# A nanobody against ribosomal protein S9

Our target was protein S9, a component of the small (30S) ribosomal subunit, from the Parcubacteria group. The site lay on two helical stretches and their adjoining loops, beside a strand.

The target sequence: MVKLFKADKPSFDDWSANKKRISEYFPVSKLQNIITAPLDKTSLRDKFKAEIISKGGGKNGQAEAIRLAISRALVKFDGGLKKILKSHGYLTRDARKVERKKPGLKKARRAPQWQKR

The starting nanobody: QVQLQESGGGLVQAGGSLRLSCAVSGITVSTYTMYWYRQAPGKQRELVAIILRAGSTSYADSAKGRFTISRDNTKNTVYLQMDNLKPEDTAVYYCNATNYYSDYWGQGTQVTVSS

Every structure and binding outcome here was computed, and none was measured. Numbering runs sequentially along each chain, rather than by an antibody scheme. Each variant was built on the best design so far, the current lead.

## CDR3 and CDR1 against the helix

With Asn96Gln + Tyr100Trp, the binder was predicted to bind far less avidly. Binder Tyr100 had rested against target Val75, Gly79 and Lys82, while Asn96 had no lasting contact. The variant could not be placed reliably. Tryptophan may have been too bulky, but either change could have been responsible, and neither was kept.

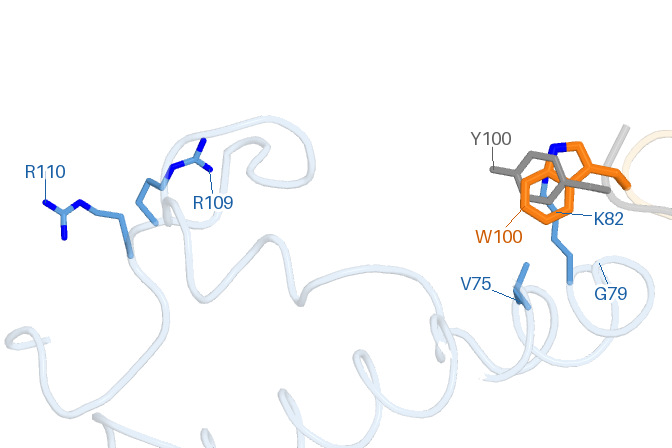
Tyr100Trp near target Val75, Gly79 and Lys82, with the old side chain gray, the new one orange and target residues blue. Only one of the repeated predictions is pictured each time, with dashes for its possible hydrogen bonds; the discussion ignores those that don't recur across predictions.

Next came Tyr35His, and the modelled binder now bound more readily, becoming the current lead. Histidine still touched target Ile84 but lost tyrosine's hydrogen bond to the target Gly80 backbone. Binder Thr98 took up bonding to that backbone, and framework Leu47 met target Thr42, although binder Asp103 lost its salt bridge to target Lys83. Perhaps the smaller ring let the surfaces settle differently.

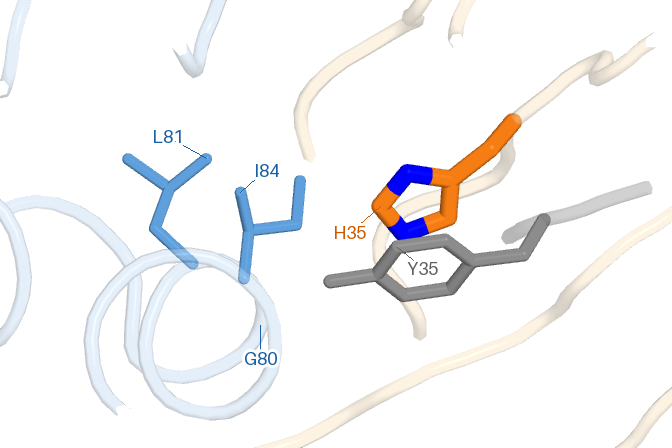
Tyr35His beside target Gly80, Leu81 and Ile84.

## CDR2 and its neighbours

When Ser56Asp + Ser102Asn was introduced, predicted binding improved, and both changes were carried forward. Binder Ser56 had only grazed target Lys6, whereas aspartate formed a salt bridge with it. Position 102 gave up a faint contact with target Lys83, and binder Asp103 regained its bridge to that lysine. Charge pairing plausibly helped, though neither change was tested alone.

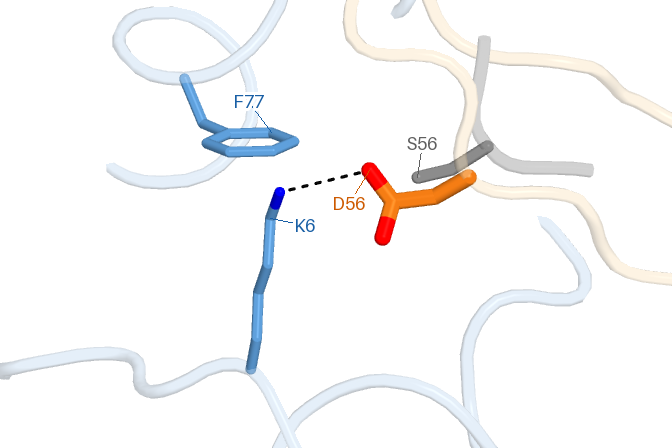
Ser56Asp with target Lys6 and Phe77.

Of the current lead and the Thr33Asn + Leu52Trp variant, the better predicted binder was the lead, by far. Binder Thr33 had hydrogen-bonded to target Asp78, and binder Leu52 had nestled among target Leu44, Phe77, Asp78 and Leu81. No trustworthy pose emerged for the variant, possibly because larger side chains crowded this patch.

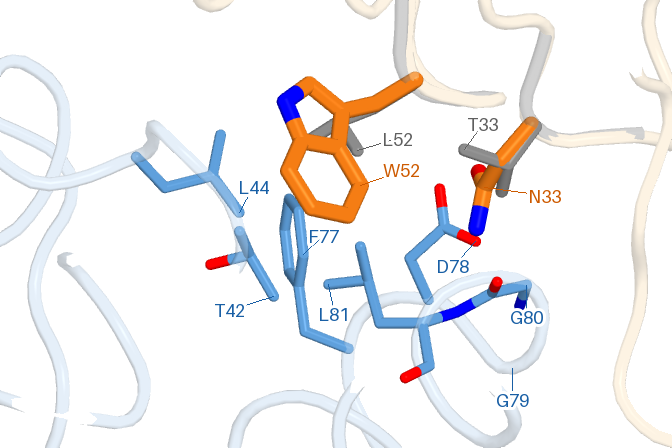
Thr33Asn + Leu52Trp laid onto the earlier pose, near target Leu44, Phe77, Asp78 and Leu81.

With Ile50Leu + Ala54Trp, the binder was expected to bind less avidly, so the lead stood. Either side chain at position 50 only skimmed target Thr42, Leu44 and Leu81. Binder Ala54 had brushed target Lys6, while tryptophan leaned on target Phe77 and Asp78. That added contact did not explain the decline.

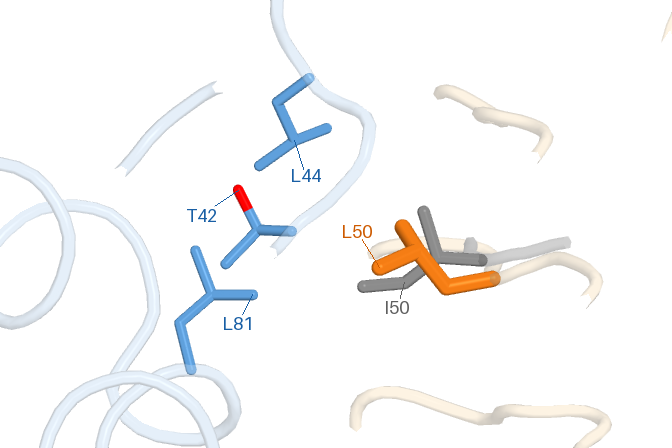
Ile50Leu near target Thr42, Leu44 and Leu81.

## Around target Asp78, Gly79 and Gly80

We turned to Thr98Tyr + Tyr100Gln, and the modelled binder now bound far less readily. Binder Thr98 had sat against target Gly80 and bonded to its backbone, while binder Tyr100 had added a backbone hydrogen bond with target Gly79 to its packing. The discarded variant had no dependable pose. Glycines allow a close approach, which a large ring at 98 may have blocked, though losing the ring at 100 could also have mattered.

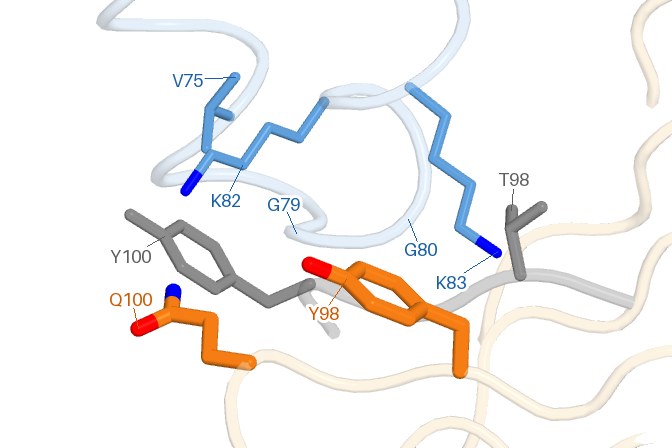
Thr98Tyr + Tyr100Gln facing target Val75, Gly79, Gly80, Lys82 and Lys83.

When Arg53Gly was introduced, predicted binding weakened, and arginine stayed. The backbone hydrogen bond to target Asp78 survived, as it needed no side chain, but the packing against that aspartate vanished. So did the bridge from binder Asp103 to target Lys83. Glycine may also have loosened the loop.

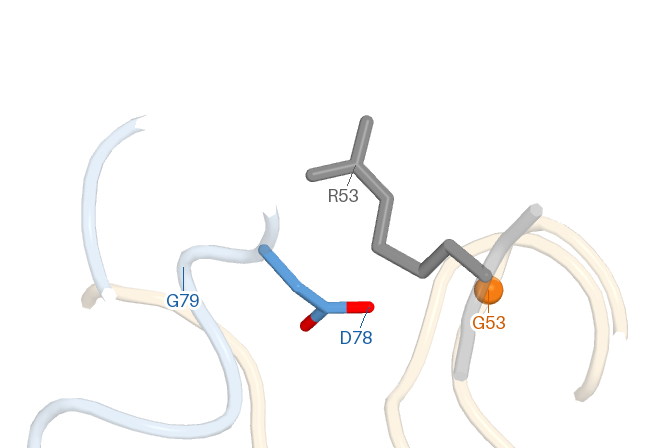
Arg53Gly beside target Asp78 and Gly79.

Between the current lead and the His35Tyr + Tyr100Glu variant, the predictions preferred the lead. Binder Tyr35 recovered its bond to target Gly80, and binder Ser58 bonded to target Thr42, but the earlier gains at binder Leu47 and Thr98 disappeared. Glutamate at 100 touched only target Gly79, forming no salt bridge with target Lys82. Both changes may have contributed.

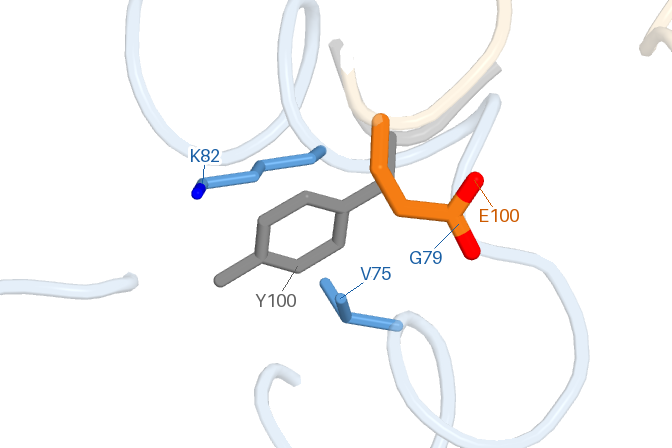
Tyr100Glu with target Val75, Gly79 and Lys82.

With Leu52Ile + Thr98Asp, the binder was predicted to bind far less avidly, and the pair was dropped. No reliable pose showed what became of the old contacts. Isoleucine branches nearer the backbone and might have fitted poorly against target Phe77 and Leu81, while aspartate might have buried a charge against target Gly80.

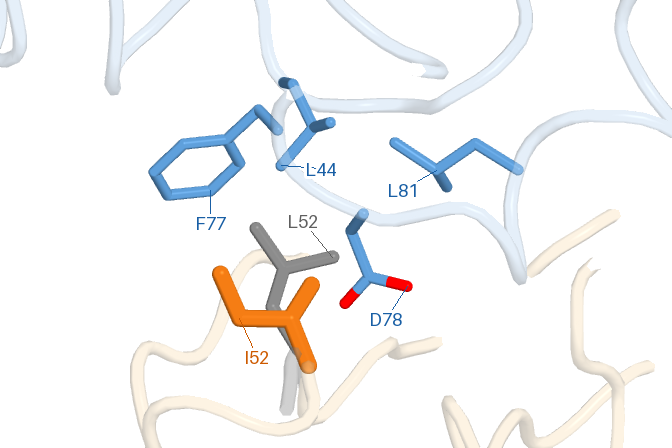
Leu52Ile among target Leu44, Phe77, Asp78 and Leu81.

## The end of CDR2 and the CDR3 loop

Then came Tyr59Gln, and the modelled binder now bound more readily, making this the current lead. Both side chains scarcely reached target Ser43, so the contacts offered no explanation.

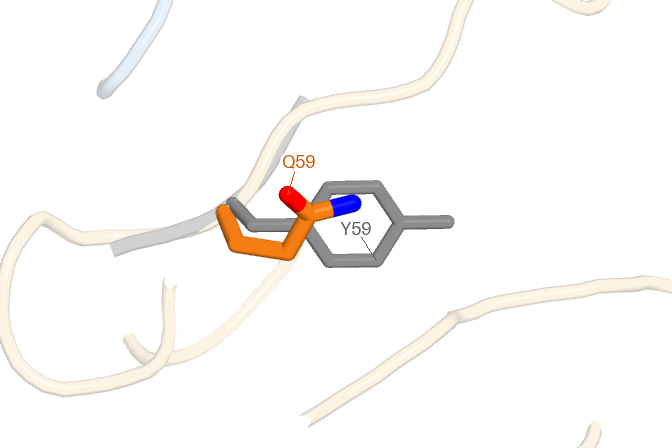
Tyr59Gln, with no target residue close enough to be drawn.

When Gln59Tyr + Tyr100Gln was introduced, computed binding weakened, and the lead held. Position 59 remained marginal, though its change undid the preceding gain. Glutamine at 100 kept contact with target Gly79 but lost target Val75 and Lys82, and binder Leu52 parted from target Leu44. A flexible amide probably covered this surface less well than a flat ring.

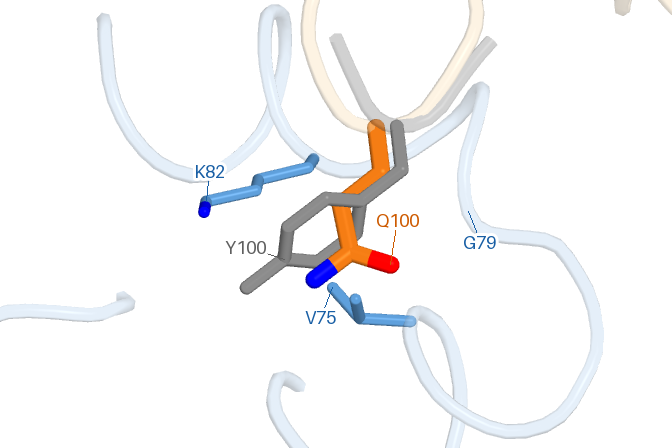
Tyr100Gln near target Val75, Gly79 and Lys82.

Of the current lead and the Asp56Asn + Tyr100Arg variant, the lead was by far the better predicted binder. Neutral asparagine gave up the salt bridge to target Lys6. Arginine packed only against target Gly79 and brought a positive charge close to target Lys82. Lost attraction and added repulsion may have compounded each other.

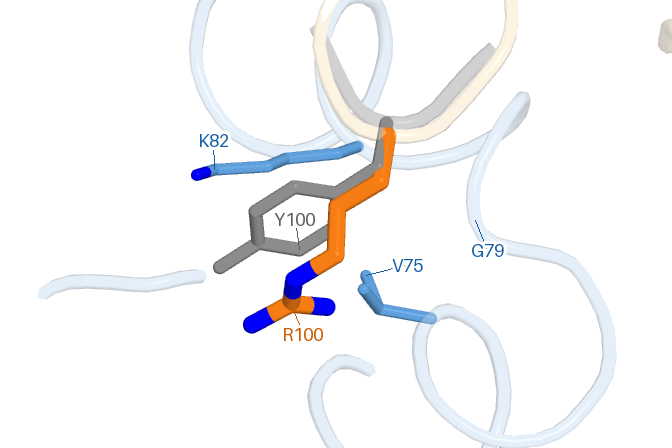
Tyr100Arg beside target Val75, Gly79 and Lys82.

## The centre of the site and the loop around target Ser43

With Thr33Leu + Arg53Tyr, the binder was expected to bind far less avidly, and neither change was kept. Both original residues had held target Asp78, threonine by a hydrogen bond and arginine by a salt bridge and a backbone bond. The variant's pose was uncertain, but removing a hydroxyl and a positive charge probably left that carboxylate poorly partnered.

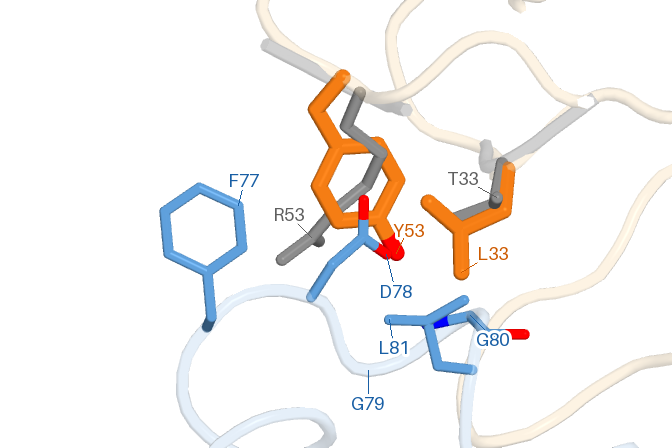
Thr33Leu + Arg53Tyr laid onto the earlier pose, near target Phe77 through Leu81.

We moved to Ser58Gly + Gln59Tyr, and the modelled binder now bound more readily, so both changes entered the lead. Binder Ser58's hydrogen bonds to target Ser43 and Asp46 were lost, as was binder Thr57's to target Lys47. However, binder Tyr59 now bonded backbone to backbone with target Ser43. Since tyrosine had earlier fared worse than glutamine here, glycine may have permitted the new arrangement.

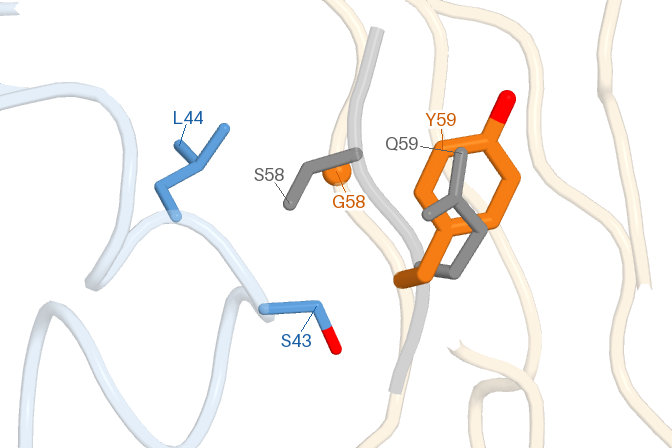
Ser58Gly + Gln59Tyr near target Ser43 and Leu44, with the old binder laid onto the new pose.

When Thr33Ile was introduced, predicted binding weakened, and threonine stayed. Isoleucine touched target Asp78, Gly80 and Leu81 but could not hydrogen-bond to the aspartate, which also lost contact with binder Leu52. Extra packing apparently did not replace the hydroxyl.

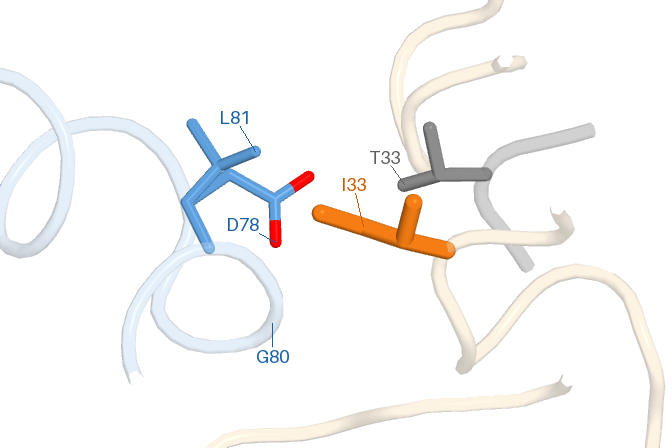
Thr33Ile with target Asp78, Gly80 and Leu81.

Of the current lead and the Thr57Gln variant, neither was clearly the better predicted binder, so the lead remained. Threonine had lightly brushed target Leu44 and Lys47, and glutamine brushed only the lysine, consistent with a peripheral position.

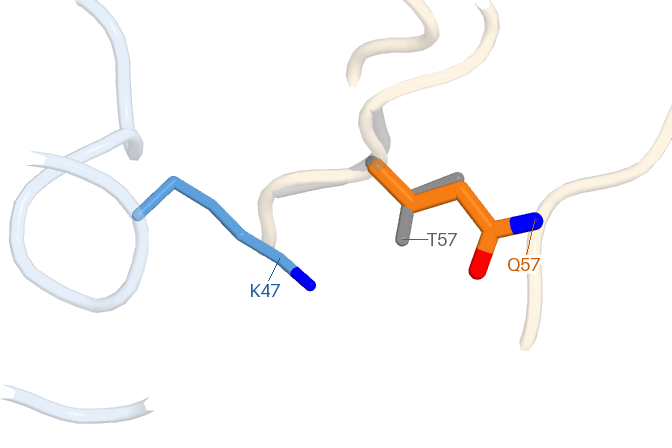
Thr57Gln near target Lys47.

## The whole interface

The best design carried Tyr35His + Ser56Asp + Ser58Gly + Ser102Asn, with position 59 back at tyrosine. It was predicted to bind far better than the start, through a confidently modelled interface.

Its sequence: QVQLQESGGGLVQAGGSLRLSCAVSGITVSTYTMHWYRQAPGKQRELVAIILRAGDTGYADSAKGRFTISRDNTKNTVYLQMDNLKPEDTAVYYCNATNYYNDYWGQGTQVTVSS

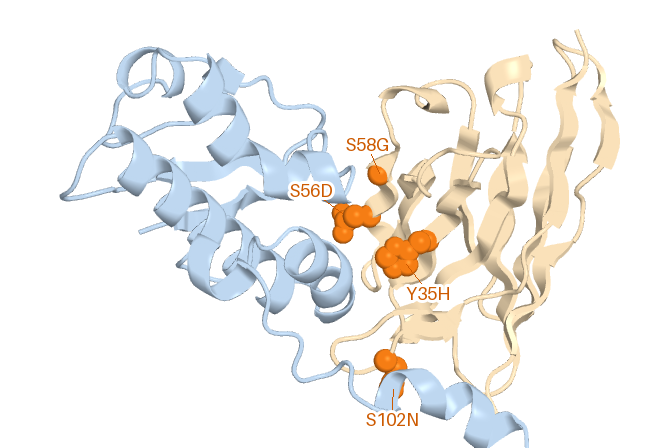
The final complex, with the target pale blue, the binder pale orange and side chains that differ from the start as orange spheres.

So what did this target want? At the centre, the predictions favored a small hydroxyl at binder position 33 and arginine at 53, both engaging target Asp78. They favored leucine at 52 against the hydrophobic patch, threonine at 98 against target Gly80, and tyrosine at 100 across target Val75, Gly79 and Lys82, although these three positions were only ever changed alongside another.

Around that centre, they favored histidine at 35, an acid at 56 facing target Lys6, and glycine at 58 beside the backbone bond from Tyr59. Framework Leu47 and Lys64 added contacts with target Thr42 and Asp46, respectively. The predictions argued against adding bulk at the centre, stripping target Asp78 of its polar partners, or placing positive charge beside target Lys82.